# Shaping a minibinder for a mycobacterial single-stranded DNA-binding protein

How can a small helical protein fit a surface where exposed aromatic and aliphatic side chains lie among charges of both signs? That is the problem posed by this site, made mostly of β-strands, on the single-stranded DNA-binding protein from Mycobacteriaceae. Every structure and binding outcome here is computed, not measured.

The target sequence: MFETPFSVVGTVVNDPILRRIGEQEFLKFRLASNSRRRNPEGSWETANSLFVTINCWGKVAQGVAGVLFKGDPVVVVGQIYTDEYEDKEGNRRSTVEVRAVSVGPDLTRCRAKLDRARPAADPVSASAPDGGEDTEHTDEPGELSISA

The 74-residue starting binder: NKELSDEEEEDYVDGIRYMGQKILEKIESGKDSREEILREARKMIKVFEPYLGSKRIRRKLRKTVREILRKLNQ

The two are predicted to dock like this:
Amino acid sequence: MFETPFSVVGTVVNDPILRRIGEQEFLKFRLASNSRRRNPEGSWETANSLFVTINCWGKVAQGVAGVLFKGDPVVVVGQIYTDEYEDKEGNRRSTVEVRAVSVGPDLTRCRAKLDRARPAADPVSASAPDGGEDTEHTDEPGELSISA
Amino acid sequence: NKELSDEEEEDYVDGIRYMGQKILEKIESGKDSREEILREARKMIKVFEPYLGSKRIRRKLRKTVREILRKLNQ
């Protein structure tokens, strides 16, 4: 499937709350992105506003939960899509949403300190301890244990 | 089935979209057998089965399962 890539810099509008749906961890938050333009006299003003729902699943949700809160400046990389449906009154509705691939602090607007002691879940190249991950993953307690 | 708020309904619809896309990605990768894919699809259906009183969830789940089966039969 081809998904539309999307990235956005903005501010978290509401506190993300971690939940579970089936075996998957999930959270969402609204993001506000306000572009600015330079007036001819050199001052700045808001040009356009974008408000979008950021949906986070799995490791992305785990990384955001308890770390990012309302008012935090963030960078989101992911995919953007439209969900169309018929509401309870029979009206056609359309919502634009983002599935986050990665979320991080916008370090042009804040300072952040990395927690380098967290367990590495098989990072691509550098610092994963061999066989050192002893944090249990959710699929061990899964209700269907036949294949795990 | 369970009665849901509008927000809960929205979240479950997004969950179907997410889980369905993961299954579709597995089909496209070609790493999993047809039987394994069908097992994953049934697992997804079981997650949302209690919420099929919601027309929005029911329609999304039905559409997603149709897409999975269509891709599996290509």

Each step makes one or more swaps in the working design, the best binder so far. Swapped residues always belong to the binder.

Step 1. Arg56, in helix 3, forms a salt bridge with target Asp83 and rests against target Tyr85. What does Arg56Leu do? Predicted affinity decreases, and the swap is dropped. The binder shifts, and leucine still reaches Tyr85 but cannot pair with Asp83, which suggests that arginine's charge is useful here.

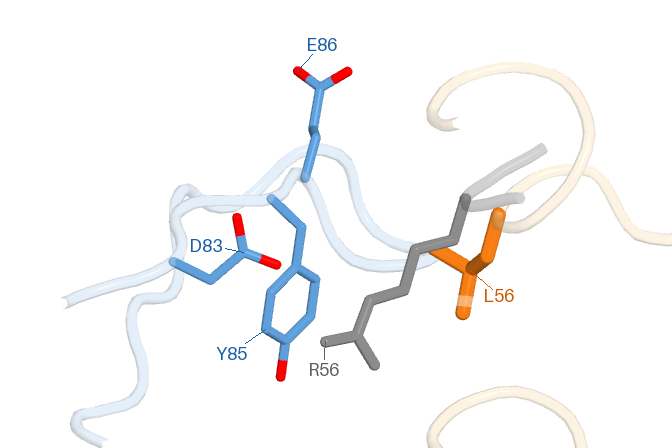
Arg56Leu beside target Asp83, Tyr85 and Glu86, with the old side chain gray, the new one orange and target residues blue. Here and below, any dashes link polar atoms that lie close in one sampled model; the discussion ignores those that don't recur across predictions.

Step 2. Tyr12, in helix 1, lies against target Ile21. How does Tyr12Val fare? Predicted affinity is about the same, so tyrosine stays. Valine only grazes Ile21, but the binder resettles, gaining salt bridges and losing other contacts elsewhere. These changes may cancel.

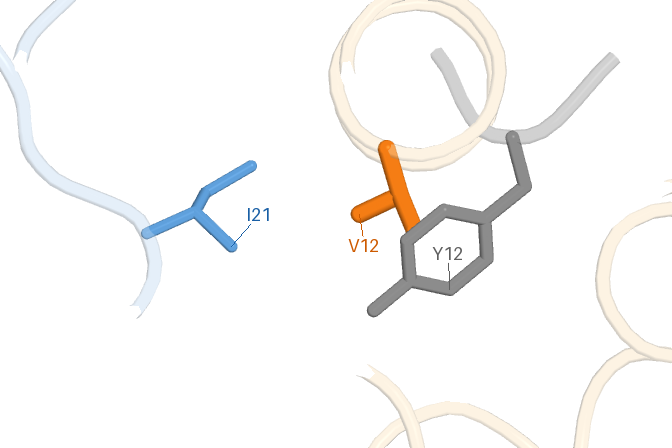
Tyr12Val next to target Ile21.

Step 3. Gln21, in helix 1, just reaches target Glu3 and Arg99. What if Gln21Arg accompanies Arg56Leu, at the position contacting target Asp83 and Tyr85? The pair is less likely to bind, by the model, and is set aside. Arg21 meets target Met1 and Arg99, bringing positive charges together, while position 56 again loses its salt bridge. Either could contribute.

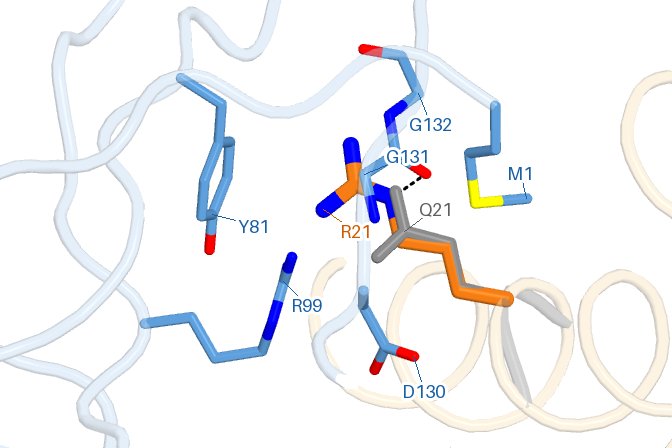
Gln21Arg near target Met1, Tyr81 and Arg99, with the old binder laid onto the new pose.

Step 4. On helix 1, Asp11 pairs with target Arg19 and Lys28 and touches Phe26, while Tyr18 lies against target Gln24, Trp57 and Arg99. What follows from Asp11Ile with Tyr18Glu? Predicted affinity decreases sharply, and neither is kept. Ile11 retains its neighbors without the salt bridges. Glu18 pairs with Arg99 and still touches Trp57, but offers it no ring. The lost charge, the lost aromatic surface or both probably account for the drop.

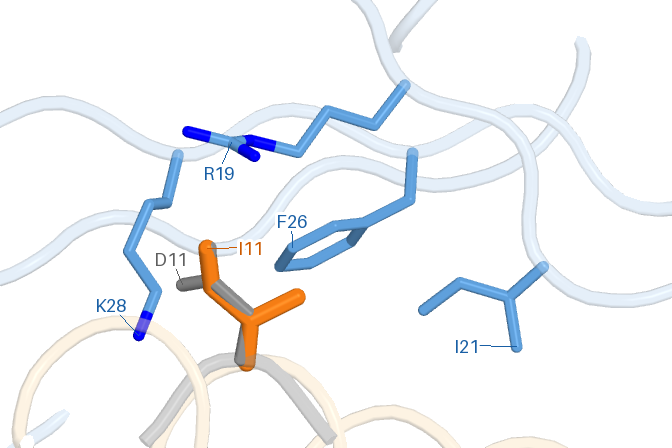
Asp11Ile among target Arg19, Ile21, Phe26 and Lys28.

Step 5. Asp11 bridges to target Arg19 and Lys28, Arg17 in helix 1 leans on target Tyr81, and Arg56 pairs with target Asp83. What comes of Asp11Asn, Arg17Tyr and Arg56Glu? By the model, this variant is far less likely to bind, and it is discarded. It cannot be placed reliably, so its contacts are unknown. Removing or reversing charges that had partners is a plausible cause.

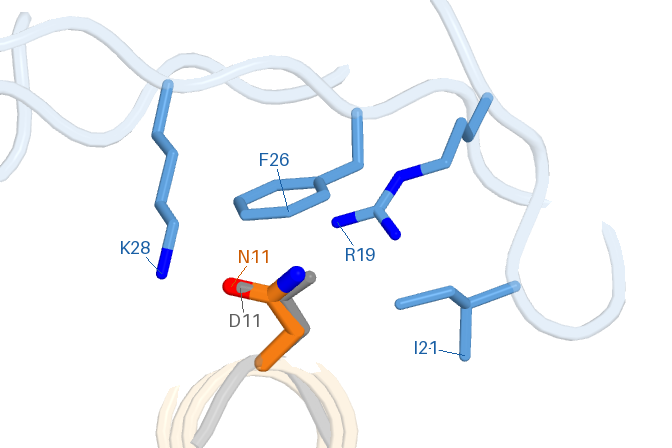
Asp11Asn near target Arg19, Ile21, Phe26 and Lys28, with the variant laid onto the earlier pose.

Step 6. Tyr12 touches target Ile21, Val47 in helix 2 touches target Gly22, and Glu67 in helix 3 brushes target Met1. What do Tyr12Ile, Val47Glu and Glu67Tyr do together? Predicted affinity hardly moves, and the working design stands. Glu47 and Tyr67 hydrogen-bond to the target backbone at Glu23 and Met1 respectively, while Ile12 scarcely reaches Ile21. Lost packing may offset the new bonds.

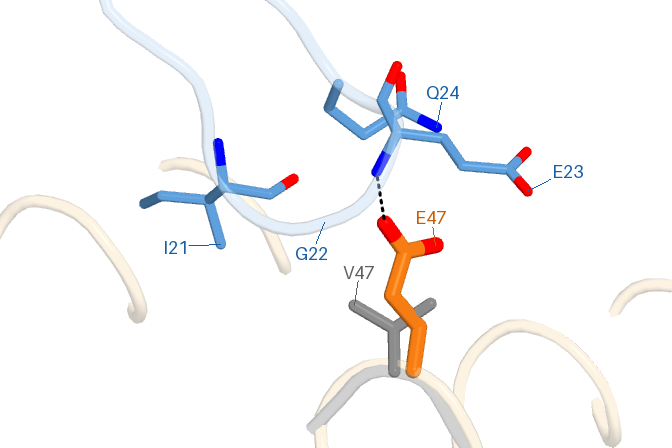
Val47Glu beside target Ile21 through Gln24, with the old binder laid onto the new pose.

Step 7. In helix 1, Gly15 makes faint contact with target Trp57, as Lys22 does with target Gln24. What is the effect of Gly15Ala and Lys22Leu? Predicted affinity increases, and both enter the working design. Alanine's methyl group sits against target Ile21 and Trp57, while Leu22 remains at the fringe of Gln24. Filling a small hydrophobic gap is a likely reason, and alanine also favors a helix more than glycine does, though neither swap is tested alone.

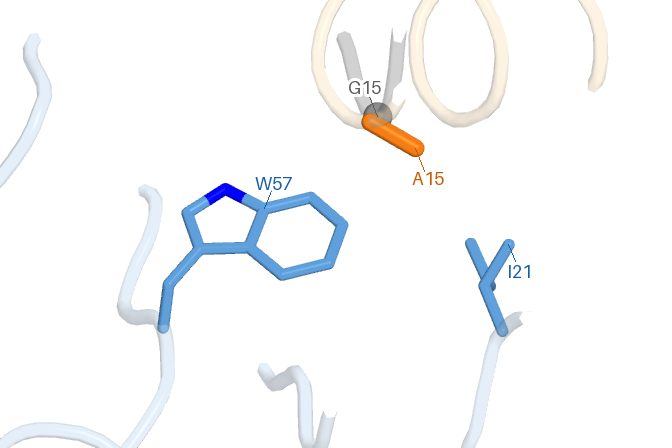
Gly15Ala with target Ile21 and Trp57.

Step 8. In helix 1, Glu10 sits near the like charge of target Glu97, and Met19 touches target Ile21 and Gln24. Glu40, in helix 2, has no lasting contact. Where do Glu10Gln, Met19Tyr and Glu40Ser lead? The result is more likely to bind, by the model, and all three are carried forward. Gln10 hydrogen-bonds to target Asp83 and Thr95 and rests on Glu97. Tyr19 keeps the Gln24 contact and bonds to the target backbone at Ile21 and Glu23, while Ser40 stays unengaged. Relieved repulsion and new hydrogen bonds may both help.

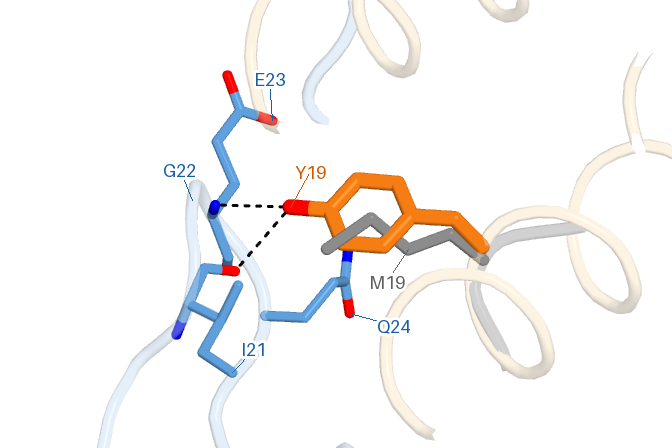
Met19Tyr beside target Ile21 through Gln24, with the old binder laid onto the new pose.

Step 9. Gln21 now hydrogen-bonds to target Arg99, Leu22 skims target Gln24, and Leu38 in helix 2 has no regular partner. What about Gln21Ile, Leu22Phe and Leu38Ile? Predicted affinity decreases, so none is retained. The binder's new Ile21 touches target Met1, and the other two make no persistent contact. Losing the bond to Arg99 is one possible explanation.

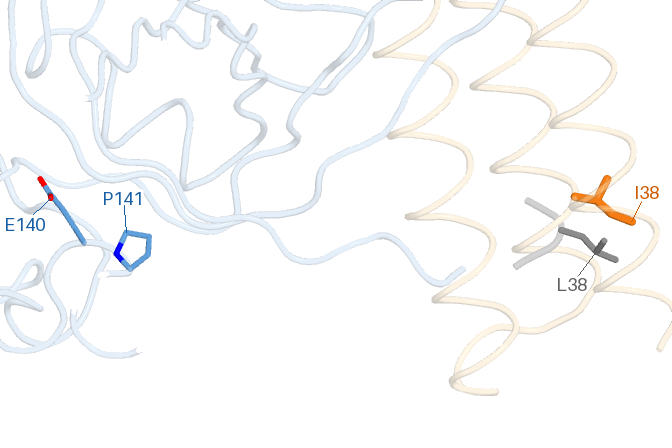
Leu38Ile with target Glu140 and Pro141.

Step 10. Arg59, in helix 3, has no consistent contact with the target. Does Arg59Asn change anything? The variant is about as likely to bind, by the model, and arginine remains. Although the binder shifts, asparagine finds no partner either, as expected for a position outside the interface.

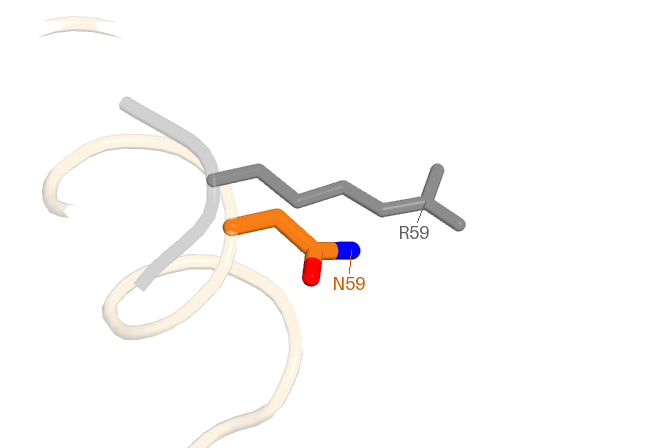
Arg59Asn, with no target residue close enough to draw.

Step 11. Leu22 lightly touches target Gln24, and Arg56 now only rests on target Tyr85. What happens with Leu22Asp and Arg56Glu? Predicted affinity decreases steeply, and both are dropped. No dependable bound arrangement emerges. Both variants carrying Arg56Glu fare badly, perhaps through repulsion from target Asp83 and Glu86, but each includes other swaps.

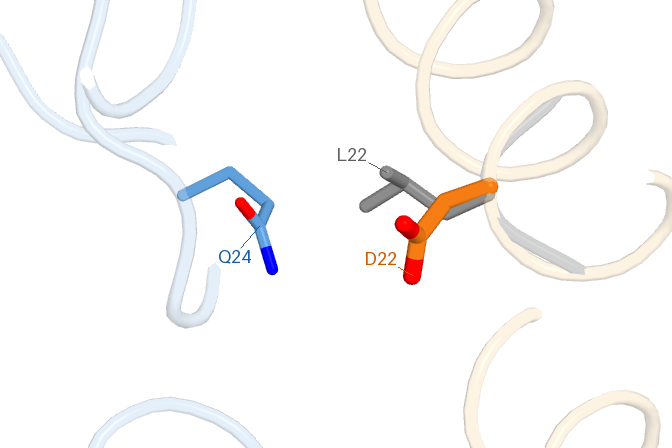
Leu22Asp near target Gln24, with the variant laid onto the earlier pose.

Step 12. Leu38 has no stable target contact. What does Leu38Ile do alone? It leaves predicted affinity essentially level and is not adopted. Isoleucine also lacks a steady partner, so the loss in step 9 more likely comes from position 21 or 22.

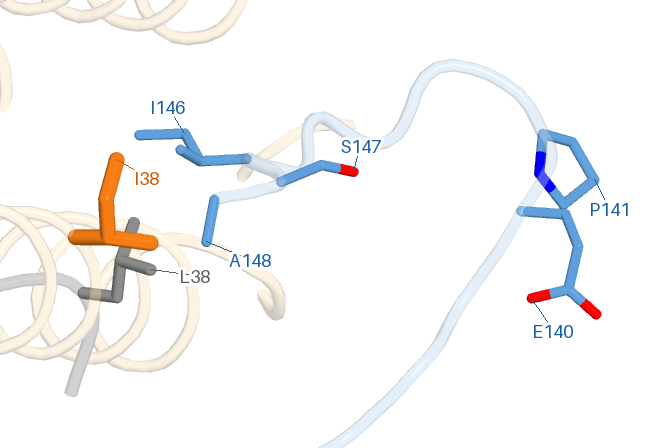
Leu38Ile with target Glu140, Pro141, Ile146, Ser147 and Ala148.

Step 13. Asp14, in helix 1, hydrogen-bonds to target Tyr81 and lies near target Asp83 and Glu97. How does Asp14Asn compare? Predicted affinity increases, making this the working design. Asn14 hydrogen-bonds to target Asn55, Tyr81 and Glu97. As the binder shifts, its Glu7 gains a salt bridge with target Lys28. The amide probably helps by keeping aspartate's size while replacing a repelled charge with a hydrogen-bond donor.

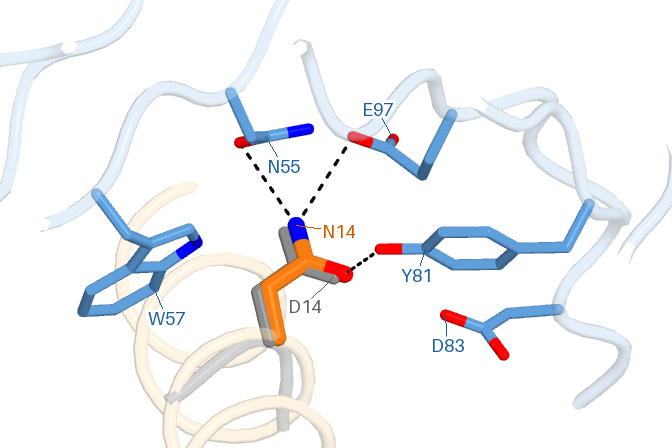
Asp14Asn among target Asn55, Trp57, Tyr81, Asp83 and Glu97.

Step 14. Along helix 1, Glu9 grazes target Lys88, Gln10 bonds to target Asp83 and Thr95, and Tyr12 rests on target Ile21. What do Glu9Asp, Gln10Val and Tyr12Arg bring? By the model, the binder becomes less likely to bind, and the swaps are left behind. Asp9 loses touch, Val10 forms neither hydrogen bond, and Arg12 approaches the like charge of target Arg19. The last two changes seem the likelier causes.

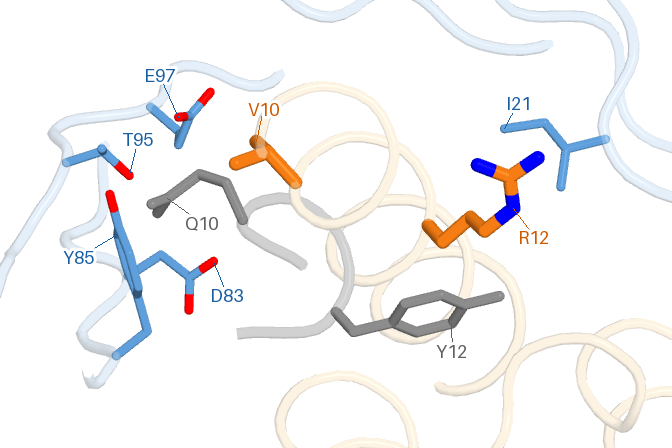
Gln10Val and Tyr12Arg with target Ile21, Asp83, Tyr85, Thr95 and Glu97.

Step 15. Tyr19 bonds to the target backbone at Ile21 and Glu23, Leu22 brushes target Gln24, and Glu67 now lacks a steady partner. What results from Tyr19Phe, Leu22Lys and Glu67Arg? Predicted affinity is roughly unchanged, and the working design stays. Phe19 lies against target Ile21 and Gln24, while Lys22 and Arg67 make only glancing contacts. Ring packing may suffice without the hydroxyl, unless the other swaps mask a loss.

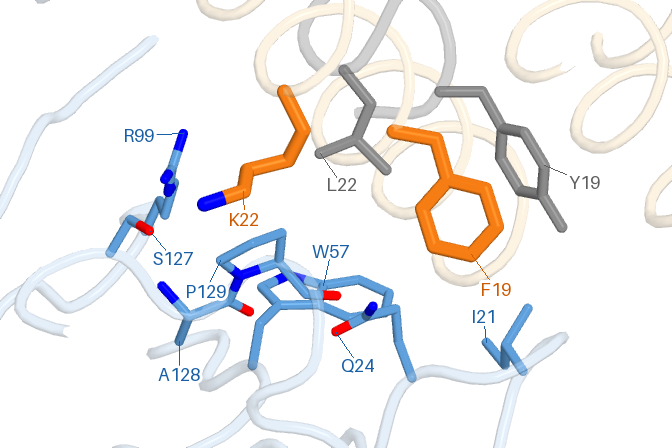
Tyr19Phe and Leu22Lys near target Ile21, Gln24, Trp57, Arg99, Ala128 and Pro129.

Step 16. Ala15 touches target Ile21 and Trp57, Tyr18 meets target Gln24, Trp57 and Arg99, and Phe48 in helix 2 meets target Ile21. How do Ala15Gly, Tyr18Thr and Phe48Tyr fare? Predicted affinity decreases, and they are not kept. Tyr48 preserves its contact, but Gly15 hardly reaches Trp57, Thr18 loses Gln24, and binder Tyr19 loses its bonds to the target backbone. Thinner packing at positions 15 and 18 is a reasonable explanation.

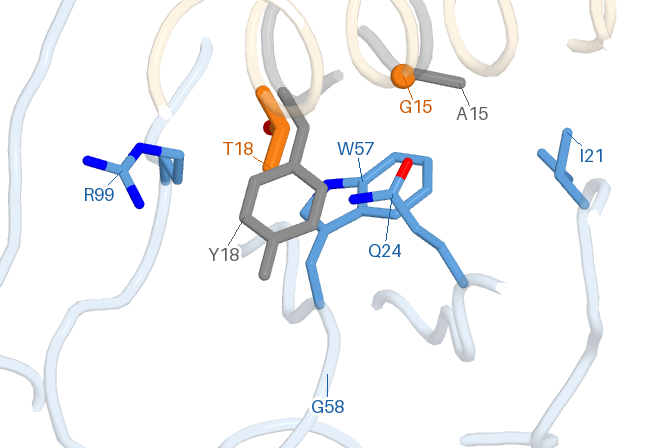
Tyr18Thr and Ala15Gly with target Ile21, Gln24, Trp57, Gly58 and Arg99.

The best design is the one from step 13, carrying Glu10Gln, Asp14Asn, Gly15Ala, Met19Tyr, Lys22Leu and Glu40Ser. By the model, it is far more likely to bind than the starting binder, and its interface is predicted with confidence.

Its sequence: NKELSDEEEQDYVNAIRYYGQLILEKIESGKDSREEILRSARKMIKVFEPYLGSKRIRRKLRKTVREILRKLNQ

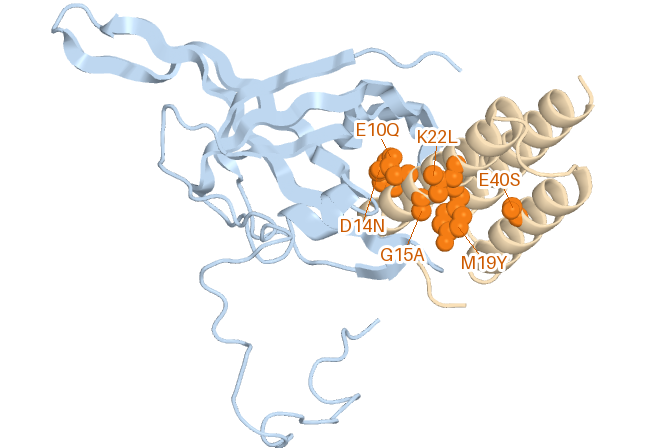
The final complex, with the target pale blue, the binder pale orange and side chains that differ from the start as orange spheres.

What does this target want from a binder? The predictions favor an interface carried by helix 1, with chemistry matched to each patch. Neutral amides at binder positions 10 and 14 suit the acidic region around target Asp83 and Glu97, with the clearest evidence for Asn14. Acids at positions 7 and 11 pair with target Lys28, and Asp11 also reaches target Arg19.

Around target Ile21, Gln24 and Trp57, the favored arrangement is alanine at binder position 15 and aromatic rings at 18 and 19, supported by binder Tyr12, Val47 and Phe48. Binder Gln21 supplies a polar partner for target Arg99, and binder Arg17 and Arg56 rest on target Tyr81 and Tyr85.

The predictions argue against leucine at position 56 and an acid at 14. Less certainly, because those swaps come in groups, they also disfavor an acid at 56, removing the charge at 11, shrinking 15 and 18, placing hydrophobic side chains at 10 or 21, and putting arginine beside the target's own arginines.